User: The target is a bacterial PemK-like protein: MGTSTGIALSSGLCPGGVVLLPFPFSDLSETKLRPALLIAETGRGDWICCQITSQPYADPQAVEIDDNHFAKGSLRRISYVRPGKLFTANRSLFRRSLGLISANALESIRKALIAIISSPAASA
The starting nanobody, numbered sequentially along its chain, is: QVQLVETGGGLVQPGGSLRLSCTASGFTFSENSMNWVRQAPGKGLEWLSGISGKKGYAYYADSVKGRFTISRDNAKNTLYLQMNSLQPDDTAVYFCAKLKPPPYTTSPNPWARWYWGQGTQVTVSS

A model of the two together, with the target as the first chain:
Amino acid sequence: MGTSTGIALSSGLCPGGVVLLPFPFSDLSETKLRPALLIAETGRGDWICCQITSQPYADPQAVEIDDNHFAKGSLRRISYVRPGKLFTANRSLFRRSLGLISANALESIRKALIAIISSPAASA
Amino acid sequence: QVQLVETGGGLVQPGGSLRLSCTASGFTFSENSMNWVRQAPGKGLEWLSGISGKKGYAYYADSVKGRFTISRDNAKNTLYLQMNSLQPDDTAVYFCAKLKPPPYTTSPNPWARWYWGQGTQVTVSS
């Protein structure tokens, strides 16, 4: 009994989209699907993504998203985007689209990501 | 400016109940998740519960799940925590808390990115 992944991945993906995919991308069981936030496409269906977790305060850099931050859909719980857990994934791994966050929410998350990448190196 | 004022703490016997309130100002309350955090004597801060803005989706730490209930009244800008089956190890200062928007400082203290009030003391003792 196949479950269609049914999302319009090839036609509907954009920055701010929230998708389900296997995570992390190494030797993972196909039964461990987790949400991720689409940050930017880098070509050939590859996307820069941030991990999303439901664990509050596990990551001091995490940016909260809740039902007010979604333009479409919802995760139906307070969730946390982890800008320090940046990874690349090909759209062929994406199982479902769960929604789209607002432009303002995406901008806040991109700013958090840039701040991490731009932070000064550890002393000497 | 963000202001959070907790009330409703006090002395209660083991097994008892207490309801905390937090009034909020300086931001659009209905658009923001709200949280309860506590600090027991000599211990660090412990996150207890959170509740989303408009739809009120609630989340709980395992230590309080089933005993504590978070709720909000967006018309009154007020957050609540109903605490049942209280035990002596629930003794703590209880804080209403809101996560600041990014970007965050580089502080190693994860709690530096939070607004909170002065707290309200809850003491559970025979």

Expert: All structures and effects on binding here come from a model's predictions, not from measurements.

User: In the binder's CDR3, P102 rests against target V63 and S108. What does P102F do?

Expert: It is predicted to diminish binding. The mutant has no reliable placement on the target, so contacts cannot explain why.

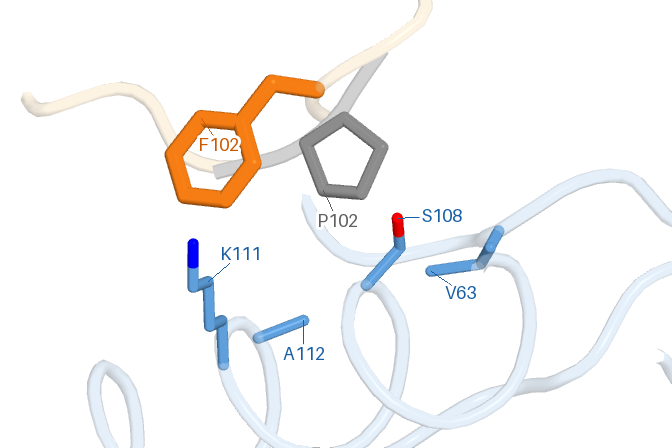
P102F near V63, S108 and A112, with the old side chain gray, the new one orange and target residues blue. The close-ups each come from a single predicted structure, whose polar contacts are dashed; the discussion ignores those that don't recur across predictions.

User: S52 in CDR2 touches target D66 and hydrogen-bonds to D67. How about S52H?

Expert: This mutant scores below the start, and its pose is uncertain. Histidine may be too large to take over serine's close hydrogen bond.

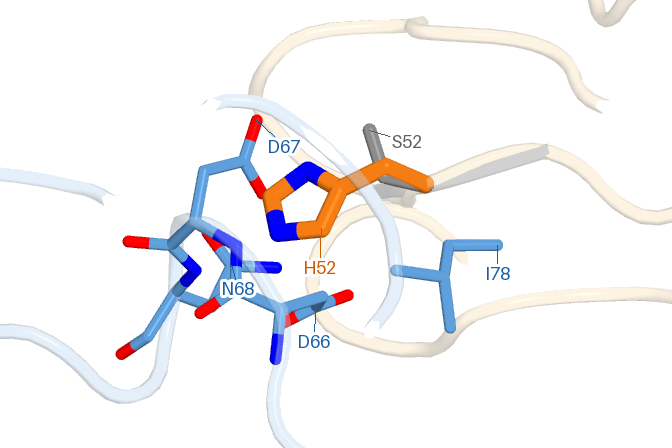
S52H, overlaid on the earlier pose, beside target D66, D67 and N68.

User: Binder Y57, also in CDR2, lies against target R76 and R77. What happens with Y57P?

Expert: Affinity is expected to fall. No dependable pose emerges, but proline removes the aromatic surface and could distort the backbone.

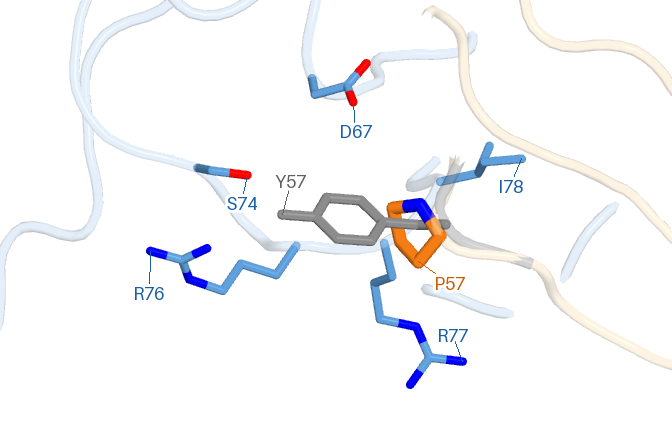
Y57P, overlaid on the earlier pose, near target R76 and R77.

User: Y104 in CDR3 only grazes target A62 and V63. And Y104N?

Expert: It ranks lower, with no clear placement. Such faint starting contacts do not explain the loss.

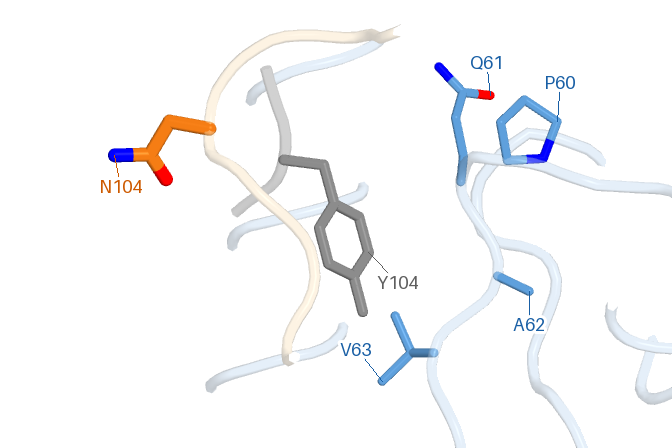
Y104N beside target P60, Q61, A62 and V63.

User: R113 in CDR3 touches target P60 and hydrogen-bonds to the backbone of D59, P60 and A62. What about R113W?

Expert: By the model, it is less likely to bind. The pose is unresolved, though tryptophan probably cannot reach several backbone carbonyls as arginine does.

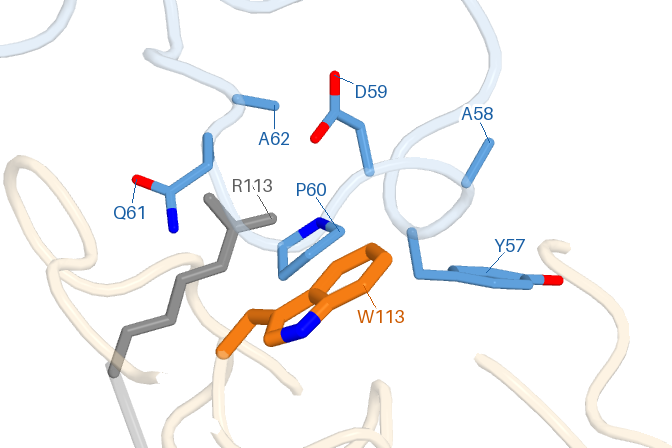
R113W near target D59, P60 and A62.

User: Its neighbour W114 brushes target Y57. How does W114Y fare?

Expert: It scores below the start, which remains the running best. The model cannot place it reliably, and the cause is unclear.

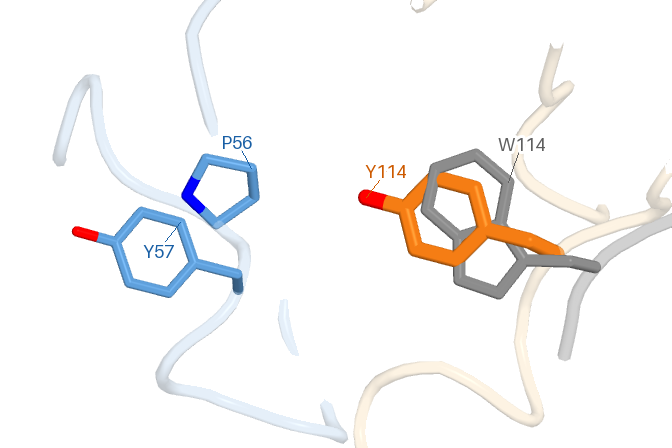
W114Y beside target P56 and Y57.

User: Y59 in CDR2 hydrogen-bonds to target R77 and leans on R77 and I78. What does Y59G do?

Expert: It is predicted to boost binding greatly and becomes the running best. G59 makes no lasting target contact, so its own contacts do not explain the gain. Removing the ring may let the surrounding surface settle more comfortably.

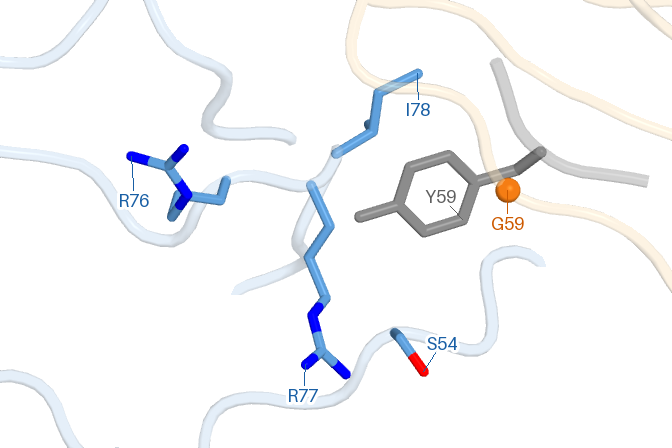
Y59G near target R76, R77 and I78.

User: With Y59G in place, binder P102 only skims target V63 and S108. What does P102F do now?

Expert: The mutant ranks far below the running best and has no trustworthy pose. Phenylalanine alone apparently does not suit this version of the loop either.

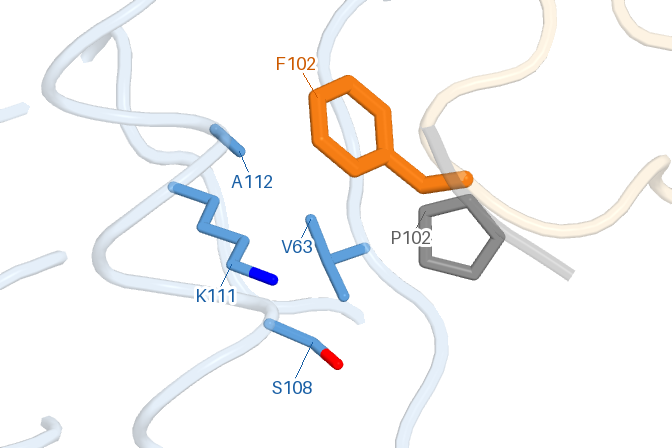
P102F near target V63, S108, K111 and A112.

User: Binder K55 touches target D67 and bonds to it through the backbone, while binder Y57 meets D67 and R76. In CDR3, P102 skims target V63 and S108, and P103 has no stable contact. What about K55Y+Y57F+P102F+P103A?

Expert: Together they are expected to enhance affinity, and all four carry forward. Y55 keeps the contacts of K55, F57 adds target R77, and A103 still has no steady partner. F102 now nestles against target Q61, V63, A112, A115 and I116, a largely hydrophobic patch suited to an aromatic ring.

Elsewhere, binder G53 gains a backbone hydrogen bond to target D66 and binder Y104 reaches I116 and S119, while binder R113 loses its bonds to D59 and A62. Replacing both prolines may free CDR3 to seat the ring, but this mutant cannot assign credit to any one change.

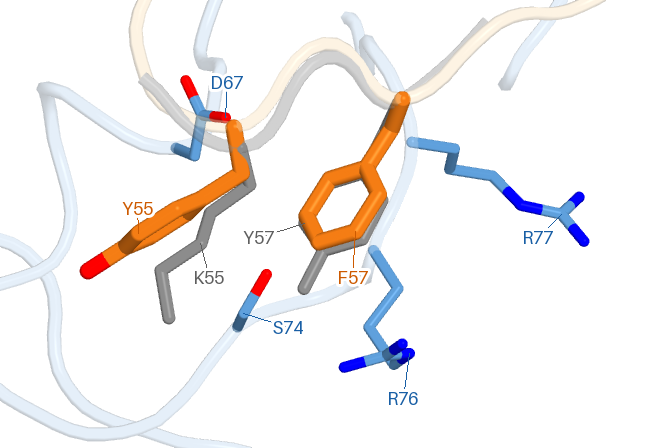
K55Y+Y57F near target D67, R76 and R77.

User: Binder F57 now contacts target D67, R76 and R77. What if F57Y restores the hydroxyl?

Expert: It scores about level, so F57 stays. Tyrosine touches target D67 and R76 and adds a hydrogen bond to R76, which suggests that the shared ring matters more than the hydroxyl.

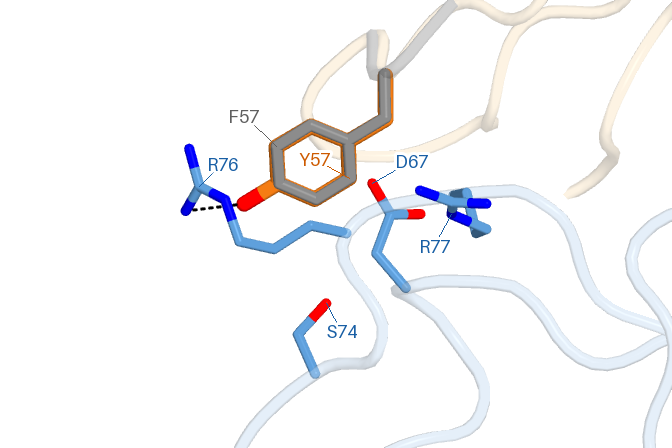
F57Y beside target D67, R76 and R77.

User: Binder F102 covers target Q61, V63, A112, A115 and I116. How does F102Q compare?

Expert: It is predicted to diminish binding. Q102 holds no steady contact, and the binder also loses the hydrogen bonds from S33 to target E64 and from G53 to D66, along with Y104's contact with S119. Binder R113 regains its bond to A62. Polar glutamine is probably a poor match for the hydrophobic patch, and F102 stays.

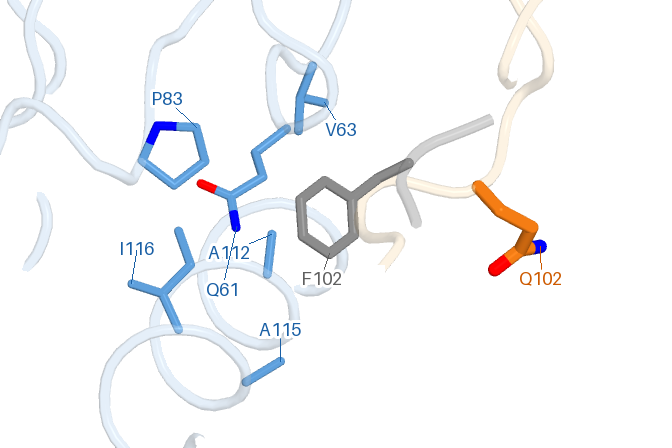
F102Q near target V63, A112, A115 and I116.

User: On the binder, Y55 holds target D67, F57 meets D67, R76 and R77, F102 covers that patch, and R113 touches P60. What about Y55K+F57Y+F102L+R113A?

Expert: The model finds it far less likely to bind and gives no reliable pose. F57Y alone is neutral, so the other changes are likelier causes, but their effects cannot be separated.

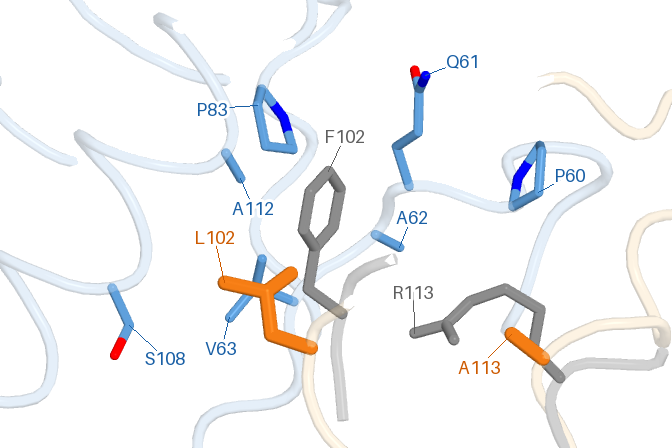
F102L+R113A near target P60, Q61, V63 and A112.

User: G50 in CDR2 hardly reaches target I78. What does G50Y do?

Expert: It is expected to reduce affinity sharply, even though Y50 contacts target R77 and I78. Given the predicted gain from Y59G, bulk facing these residues may hinder the fit of the wider interface.

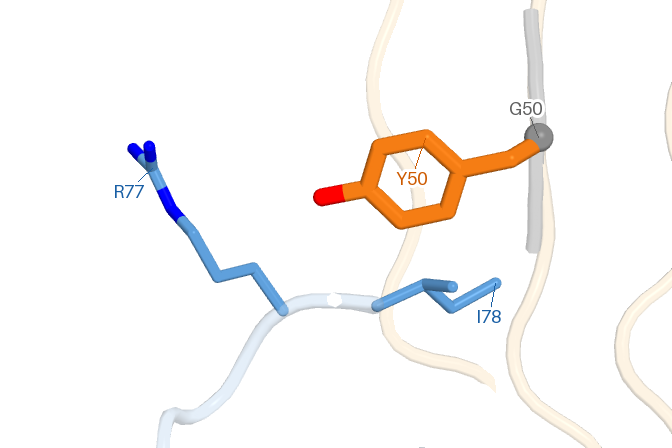
G50Y beside target R77 and I78.

User: L99 in CDR3 sits against target Y80. And L99R?

Expert: This mutant ranks higher and becomes the running best. R99 keeps the Y80 contact, adds target P60 and E64, and hydrogen-bonds to the backbone of D59, P60 and A62, the original partners of binder R113. These bonds, perhaps helped by positive charge near E64, seem to outweigh the lost bond between binder S33 and E64.

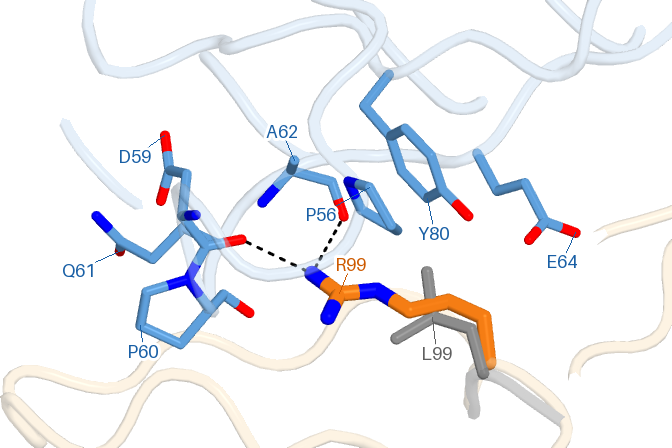
L99R among target D59, P60, A62, E64 and Y80.

User: P110 in CDR3 rests on target Y57. How about P110L?

Expert: Predicted binding is essentially unchanged, so P110 stays. Leucine touches the same tyrosine, and binder Y104 picks up target Q61. Either nonpolar side chain appears adequate.

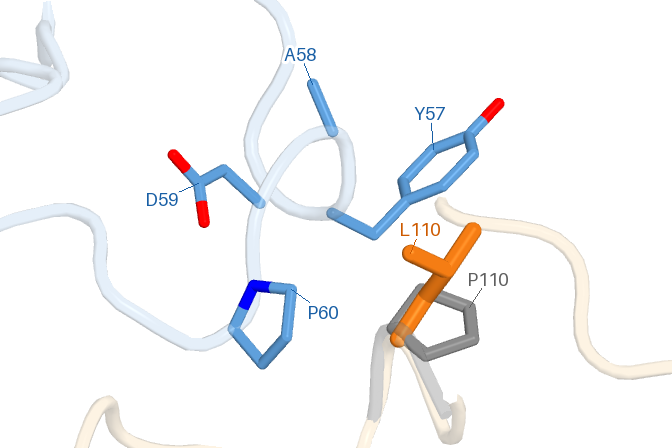
P110L near target Y57, A58, D59 and P60.

User: With R99 present, binder F57 lies against target D67 and R76. What does F57Y do here?

Expert: It ranks alongside the running best, which keeps F57. Tyrosine retains both contacts and hydrogen-bonds to target R76, possibly just trading a bond to water for one to protein.

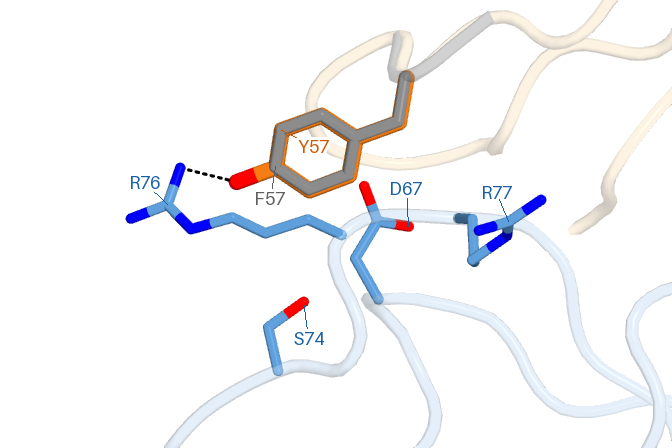
F57Y near target D67, S74, R76 and R77.

User: Which design ranks highest overall?

Expert: The one carrying K55Y+Y57F+Y59G+L99R+P102F+P103A scores far above the start and has a confidently predicted interface. Its sequence is: QVQLVETGGGLVQPGGSLRLSCTASGFTFSENSMNWVRQAPGKGLEWLSGISGKYGFAGYADSVKGRFTISRDNAKNTLYLQMNSLQPDDTAVYFCAKRKPFAYTTSPNPWARWYWGQGTQVTVSS

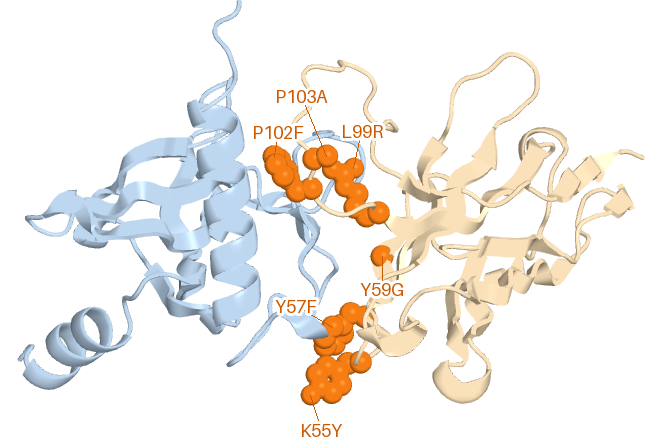
The final complex, with the target pale blue, the binder pale orange and side chains that differ from the start as orange spheres.

User: What does this target want from a binder?

Expert: In CDR3, the predictions favor arginine at 99 to bond with the backbone of target D59, P60 and A62, and phenylalanine at 102 to cover the patch around V63, A112 and I116. That ring is favored only with accompanying changes, possibly because P103A reshapes the loop. Binder Y104 extends the contact to target I116 and S119, while binder W47, P110, W111 and W114 offer nonpolar surface to target P56 and Y57.

In CDR1 and CDR2, they favor small, polar S33 and S52 and the backbone of residues 53 to 55 for hydrogen bonds to target D66 and D67. Either phenylalanine or tyrosine serves at binder position 57, against target R76, and glycine is preferred to tyrosine at 50 and 59.

They disfavor bulk facing target R77 and I78, and glutamine at binder position 102. In the starting design, they also count against S52H, Y57P, Y104N, R113W and W114Y.